# Minibinder swaps against a bacterial N-acetyltransferase

The target is an N-acetyltransferase from Bacteroidota; the sequence shown may be one domain of it.

Target sequence: MIRSFQKEDTGQLLEIYNHYVKTSISTLDIDEVNLETFSKEMERIASRYPFIVYTKGKQVLAYAYVNLWKAKQGYDKTVESTVYIHESLVGQGIGTLMYRHLNKILKTKGYQCVIACLSLPNAISVALHEKIGFNKVAHFPGIAVKFDKKIDVGYWQLDIV

Starting binder, the first parent: SNEEIKKGLKDLLELIEDLLNEDNPPVDEIKQIVKIQVKFFDEEHKEEMIEYLKKLKEKVKNAKKVSEEDKKELIEEIDKQIEKVKQ

Structure prediction before any mutation:
């Protein structure tokens, strides 16, 4: 079921996140994040922005939230989205469901624009975002480094009408 | 808690209602959403899930922007999922 993030979810969210830190370019964090640091950031985001989890009983299967895009007031109706799905459950339509729910909340709250930042290549994430209606708007070749490789970063934009 | 489940199912019903009312309802996506819900539902809440699926079927029957062929397809899928939850 989809519900709002709760502090007690933090341990399971961190397990999902740190798996991607160790094994992928889906995050550009290099080192695993400790629970205290992760918890503070998750609670800070949840105090200000929509933050949802997808659960089966007590098990967290996925999470999604938005955060500040940029601090200047002209950006107040723009947010940056984040979606993570448990690695064993990728490609089953959970990401689509999470985004549909998140975007409904964002529309109700008066947001107008969502930005997703994707490390490339990532065919699964690109396909998800384009299915939701995001369009690619920027590409920065080689601006990050992970696993001793230059990593491209792209930006996808969704206008909420 | 039971209140969280009821709220979650209500929110999901409203989400699918919005999709059914789009100018080009995404029938295949709606079918996938229903399948995911049943695949990952908590069996402790079996009765709530069945009630939700029955309400969804009524919303599909009454959807003005969905073709009769697509309504039939959605209803057939919902009925299959009700059977899965009952087992």
């Amino acid at each position: 079921m989809i519900r709002s993030f709760q502090k007690e979810d933090t341990g399971q969210l961190l397990e999902i996140y740190n798996h991607y830190v160790k094994t992928s370019i889906s995050t550009l964090d290099i080192d695993e994040v400790n629970l205290e640091t992760f918890s503070k950031e998750m609670e800070r985001i949840a105090s200000r922005y929509p933050f949802i989890v997808y659960t089966k009983g007590k098990q967290v299967l996925a999470y999604a939230y938005v955060n500040l895009w940029k601090a200047k007031q002209g950006y107040d109706k723009t947010v940056e989205s984040t979606v993570y799905i448990h690695e064993s459950l990728v490609g089953q339509g959970i990401g689509t469901l999470m985004y549909r729910h998140l975007n409904k909340i964002l529309k109700t709250k008066g947001y107008q624009c969502v930005i997703a930042c994707l490390s490339l290549p990532n065919a699964i994430s690109v396909a998800l975002h384009e299915k939701i209606g995001f369009n690619k708007v920027a590409h920065f070749p080689g601006i990050a480094v992970k696993f001793d490789k230059k990593i491209d970063v792209g930006y996808w934009q969704l206008d909420i009408v | 808690s039971n209140e969280e489940i009821k709220k979650g199912l209500k929110d999901l019903l409203e989400l699918i209602e919005d999709l059914l009312n789009e100018d080009n309802p995404p029938v295949d996506e709606i079918k996938q959403i229903v399948k995911i819900q049943v695949k990952f539902f908590d069996e402790e809440h079996k009765e709530e899930m069945i009630e939700y699926l029955k309400k969804l079927k009524e919303k599909v029957k009454n959807a003005k922007k969905v073709s009769e062929e697509d309504k039939k397809e959605l209803i057939e899928e919902i009925d299959k999922q009700i059977e899965k939850v009952k087992q």

Every structure here is modelled, and the effect of each swap is inferred from how a structure prediction model judges the interface, not measured in a laboratory.

1. Q: The mutant L12F/E29Q changes both binder helices. In the parent, L12 on helix 1 only grazes the target's L97, while E29 on helix 2 lies against T96 and R100 and forms a salt bridge with R100. What does the pair do?

A: Predicted affinity is lower. The binder settles in a different pose, where F12 meets the target's G91 and I124, and Q29 hydrogen-bonds to N122 and to the backbone of A123 and I124. Neutral glutamine cannot keep the salt bridge to R100, which may contribute, but the two swaps are not separated.

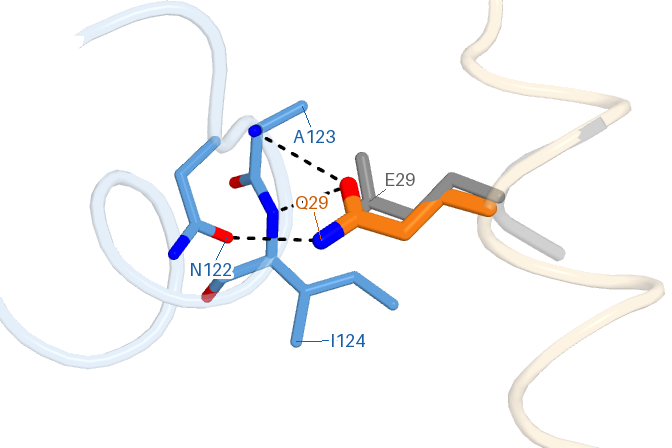
Close-up of E29Q, with the old side chain gray, the new one orange and the target's N122, A123 and I124 blue; the old binder is laid onto the new pose. Throughout, dashed lines are the polar contacts of just the one model drawn; the text goes by what most predictions agree on, which may be fewer bonds.

2. Q: L15, on helix 1, rests against the target's R100, H101 and K104. What happens with L15F, a larger aromatic side chain?

A: The predicted effect is strongly negative. F15 still touches R100 but loses H101 and K104. Probably the bulkier ring does not fit the space that leucine fills.

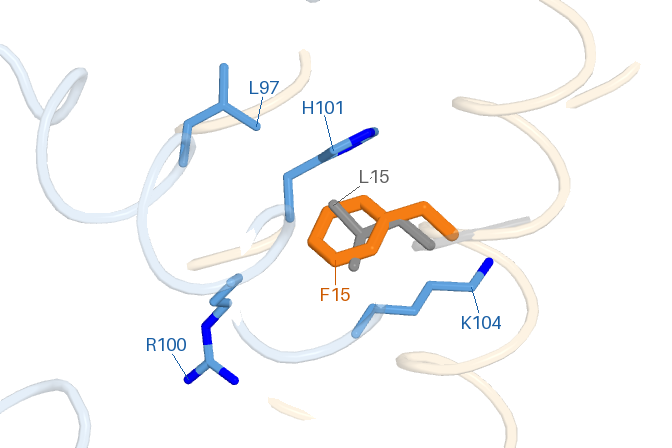
Close-up of L15F, with the target's L97, R100, H101 and K104.

3. Q: E29 is again the site, this time alone, as E29P. In the parent it contacts the target's T96 and R100, with a salt bridge to R100. Can proline stand in for it in the middle of helix 2?

A: This swap is computed to be very unfavorable, and the model no longer places the binder with confidence. Proline disrupts helices and carries no charge, so both the helix and the salt bridge are likely to suffer.

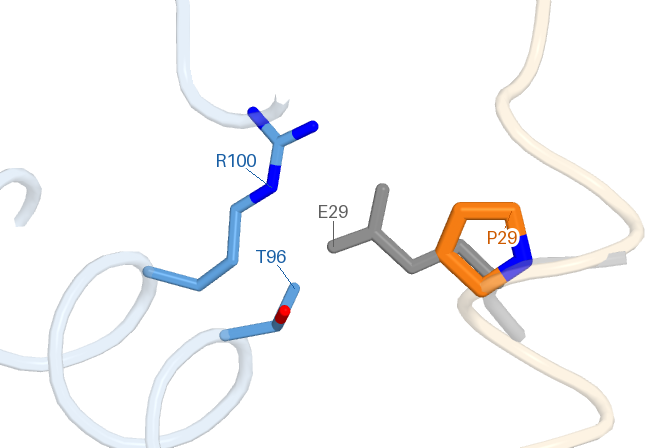
Close-up of E29P, the mutant laid onto the earlier design's pose, with the target's T96 and R100.

4. Q: F40, on helix 2, sits among the target's Y54, L61, L89 and I94. Does F40M, which is also hydrophobic but not aromatic, serve as well?

A: Predicted affinity drops. M40 keeps Y54, L61 and L89 but loses I94. Elsewhere, the binder's Q37 gains a hydrogen bond to Y54, while L15 loses K104 and I36 loses its packing against Y54. The flexible methionine perhaps fills this greasy site less well than the ring.

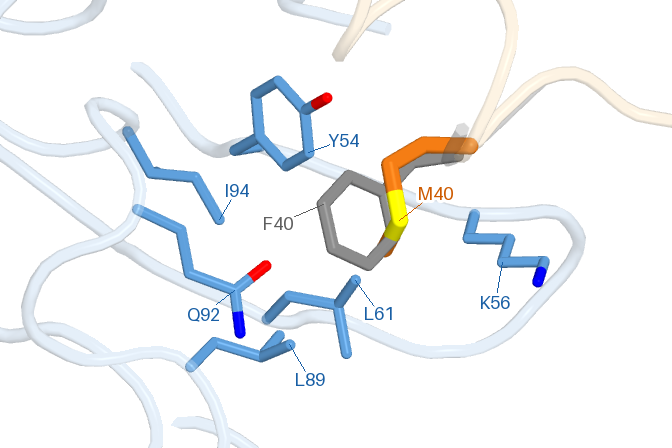
Close-up of F40M, with the target's Y54, K56, L61, L89, Q92 and I94.

5. Q: D18, on helix 1, makes a salt bridge with the target's K104. What does D18P do?

A: It is computed to be unfavorable. P18 has no steady contact with the target. The binder's E14 takes up a salt bridge and a backbone hydrogen bond with K104, yet this does not make up the loss. A likely reason is that proline strains the helix as well as removing the charge.

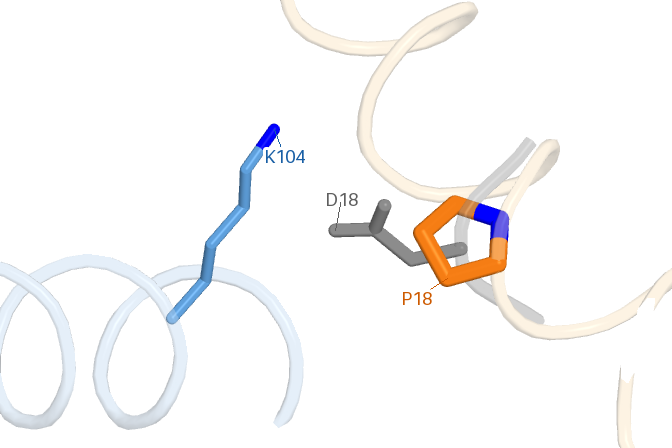
Close-up of D18P, with the target's K104.

6. Q: D11Y/D42Y places two tyrosines. D11, on helix 1, only brushes the target's H101; D42, in a loop, lies against G57. Do the aromatic rings help?

A: Predicted affinity is much lower. Y11 does settle against H101, but Y42 loses steady contact. The binder's E22 gains a salt bridge with R100, E29 reaches K131 and Q37 hydrogen-bonds to Y54, while L15 loses K104. The contacts do not explain so large a loss, nor show which swap causes it.

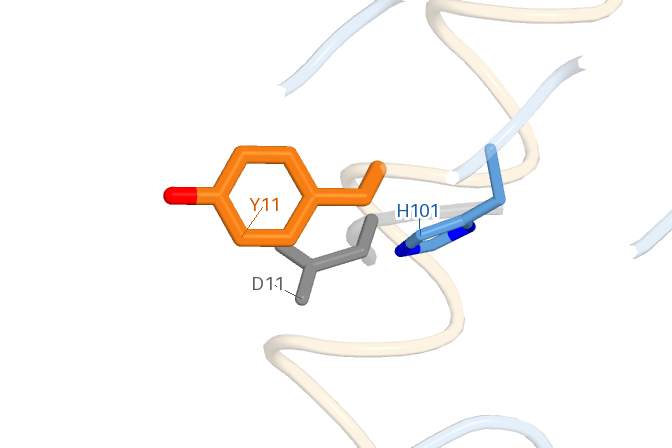
Close-up of D11Y, with the target's H101.

7. Q: I33L/F40Y alters two helix 2 residues. I33 touches the target's L97, and F40 sits among Y54, L61, L89 and I94. Can such modest swaps be tolerated?

A: The predicted effect is negative, and large. The pose changes: L33 now meets the target's V90 and I124, while Y40 lies against E87 and S88 and hydrogen-bonds to E87. Tyrosine's added hydroxyl may be unwelcome in the greasy site that F40 fills, though the blame cannot be divided between the swaps.

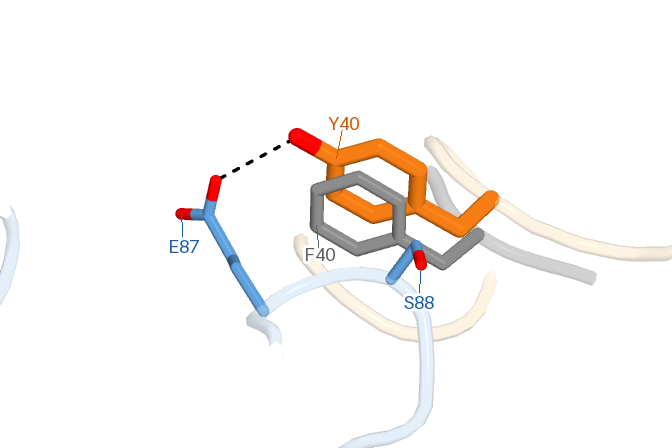
Close-up of F40Y, the old binder laid onto the new pose, with the target's E87 and S88.

8. Q: N24K/I33F pairs a loop swap with one on helix 2. N24 has no steady contact with the target, and I33 touches L97. What changes?

A: This pair is computed to be favorable, and the mutant becomes the parent, carrying both swaps. K24 still makes no steady contact, whereas F33 reaches the target's T96 and R100 as well as L97. The larger aromatic surface is a plausible reason, although a contribution from N24K is not ruled out.

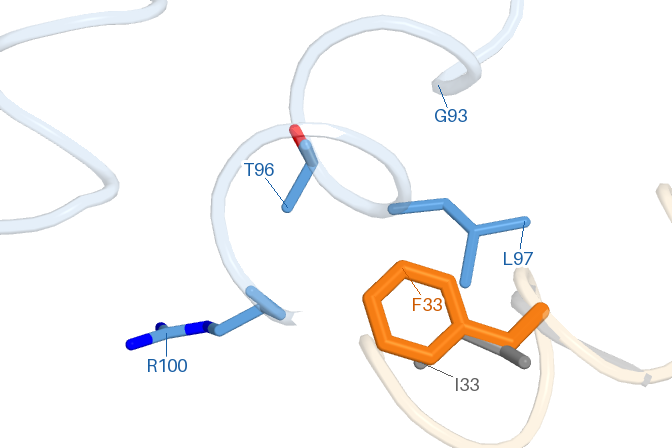
Close-up of I33F, with the target's G93, T96, L97 and R100.

9. Q: I36, on helix 2, packs against the target's Y54 and G93 in the new parent. Does I36L, which keeps size and greasiness but changes the branching, matter?

A: The predicted effect is close to neutral, so the parent stays. L36 touches Q92, G93 and I94, and its backbone hydrogen-bonds to Y54. The two side chains are alike enough that one set of contacts seems to replace the other.

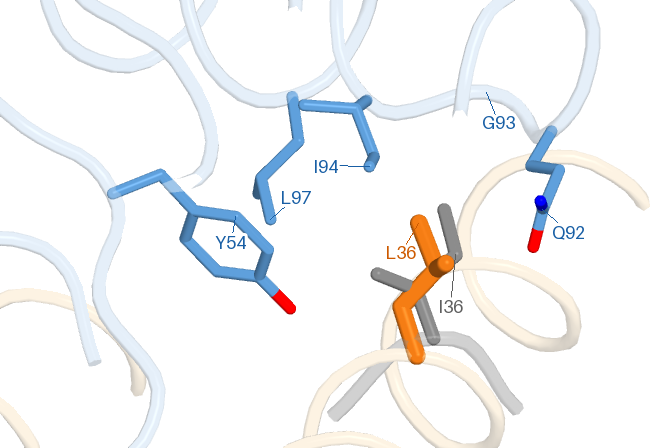
Close-up of I36L, with the target's Y54, Q92, G93, I94 and L97.

10. Q: G8, on helix 1, comes only marginally near the target's M1 and I2. What does G8S do there?

A: Predicted affinity is higher, and G8S joins N24K and I33F in the parent. S8 sits against M1, and its side chain hydrogen-bonds to the backbone of I2. Glycine has no side chain to make such a bond, which probably accounts for the gain.

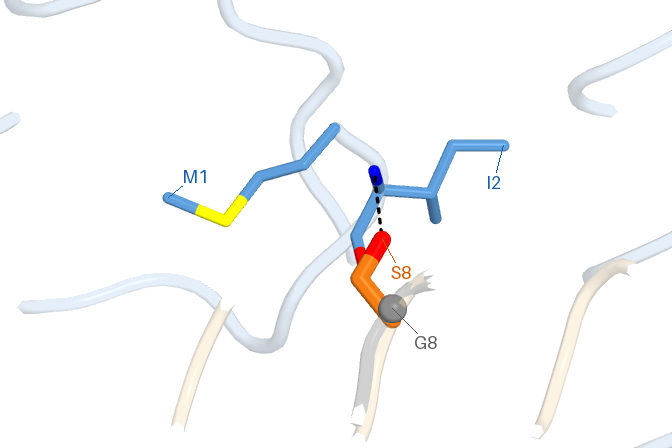
Close-up of G8S, with the target's M1 and I2.

11. Q: E4V/D11Y changes two helix 1 residues. E4 hydrogen-bonds to the target's Q6, and D11 hardly contacts H101. Does trading polarity for bulk pay?

A: The mutant is computed to be unfavorable. V4 touches M1 and R3, and Y11 gains H101, K104 and I105, plus a hydrogen bond to the backbone of I105. Valine cannot keep the bond to Q6, which may outweigh these gains, but the pair leaves this unsettled.

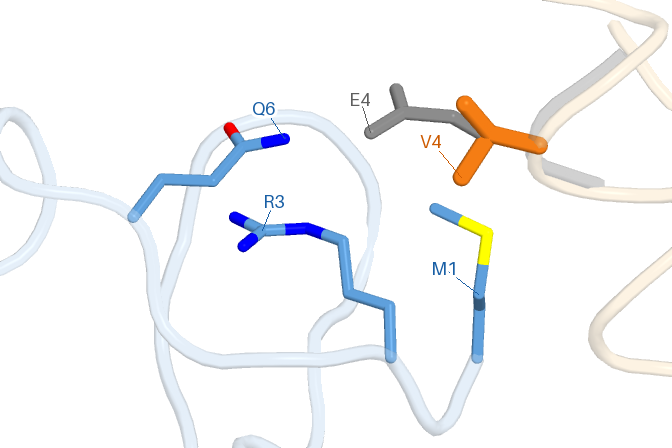
Close-up of E4V, with the target's M1, R3 and Q6.

12. Q: S8 now touches the target's M1 and hydrogen-bonds to the backbone of I2. Would S8E, longer and charged, do more?

A: Much less, by prediction: affinity falls sharply. E8 touches I2 but loses the hydrogen bond and M1, which the binder's L9 now contacts. E4 loses its bond to Q6, and D42 loses G57. The likely problem is a long, charged group where a small one fits.

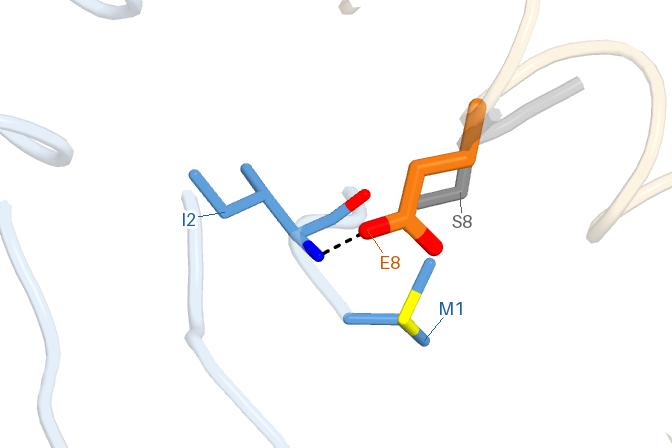
Close-up of S8E, with the target's M1 and I2.

13. Q: I36L returns, now alongside S8. I36 touches the target's Y54, G93 and I94, with a backbone hydrogen bond to Y54. Does the changed parent alter the answer?

A: Again there is next to no predicted effect, and the parent is kept. L36 retains the backbone bond and touches Q92, G93 and I94. As before, the two similar side chains appear interchangeable.

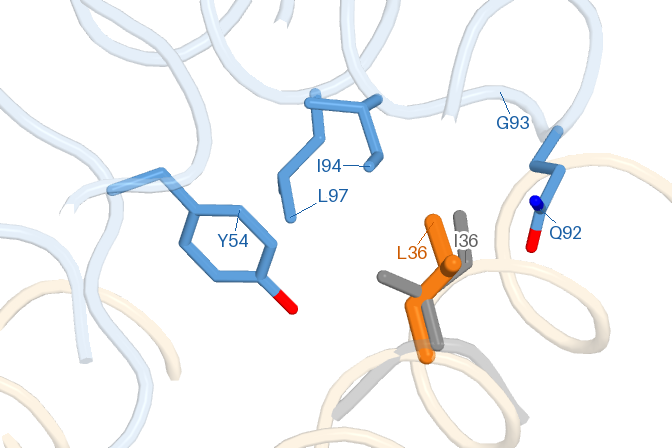
Close-up of I36L in the later parent, with the target's Y54, Q92, G93, I94 and L97.

14. Q: F33 covers the target's T96, L97 and R100. How does F33V, smaller but still hydrophobic, compare?

A: The predicted effect is severely negative, and the model finds no pose it trusts. Valine is probably too small to cover what the ring covers.

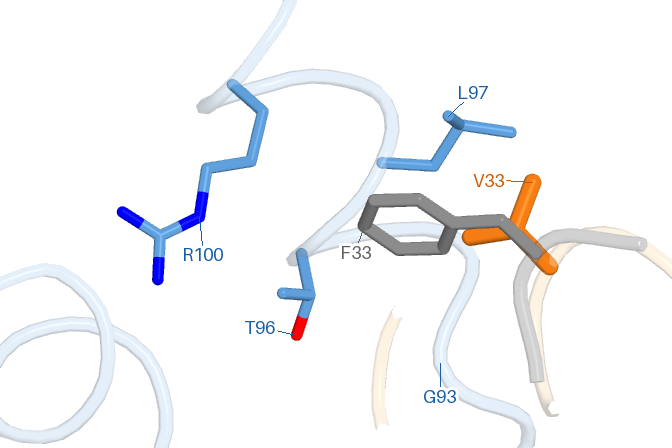
Close-up of F33V, the mutant laid onto the earlier design's pose, with the target's G93, T96, L97 and R100.

15. Q: E4D/F33Q shortens an acid on helix 1 and puts a polar side chain on helix 2. E4 hydrogen-bonds to the target's Q6; F33 touches T96, L97 and R100. What is the result?

A: Predicted affinity is lower, so the parent stands. D4 makes only slight contact with M1, and Q33 keeps L97 alone. The binder's D11 gains H101, but I36 loses its backbone bond to Y54. Lost reach at 4 and lost aromatic surface at 33 may both matter; their shares are unknown.

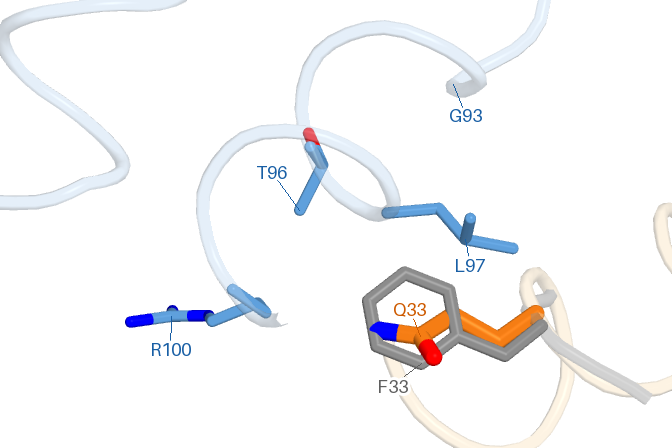
Close-up of F33Q, with the target's G93, T96, L97 and R100.

The overall best is therefore the parent carrying G8S, N24K and I33F, with predicted affinity far higher than the start's.

Final binder: SNEEIKKSLKDLLELIEDLLNEDKPPVDEIKQFVKIQVKFFDEEHKEEMIEYLKKLKEKVKNAKKVSEEDKKELIEEIDKQIEKVKQ

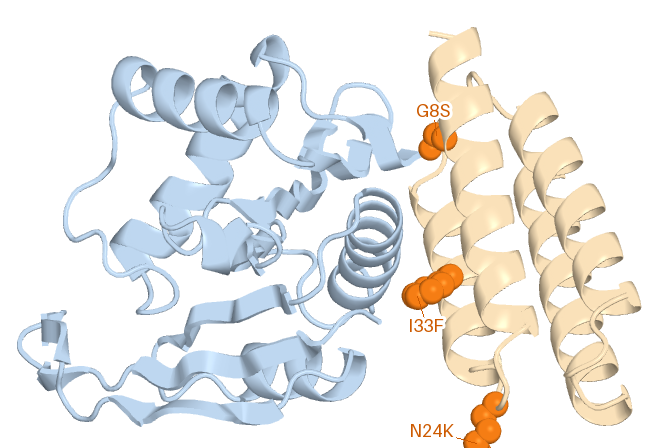
The whole final complex, with the target pale blue, the binder pale orange and the side chains that differ from the start shown as orange spheres.

What does this target want from a binder? On helix 2, the predictions favor a large aromatic at 33 against the target's T96, L97 and R100; valine there does great harm. They favor phenylalanine at 40 for the greasy site around Y54, L61, L89 and I94, over methionine and, less certainly, tyrosine. Position 36 accepts isoleucine or leucine. An acid at 29 suits R100.

On helix 1, they favor leucine at 15, not phenylalanine, and aspartate at 18 facing K104. Position 8 wants something small and polar, such as serine, beside M1 and I2. Glutamate at 4 looks worth keeping for Q6, though it was only changed in pairs. Tyrosine at 11 gains contacts, yet both pairs containing it score lower in prediction.

Above all, the predictions advise against proline within either helix, and against counting new contacts as proof of a better binder.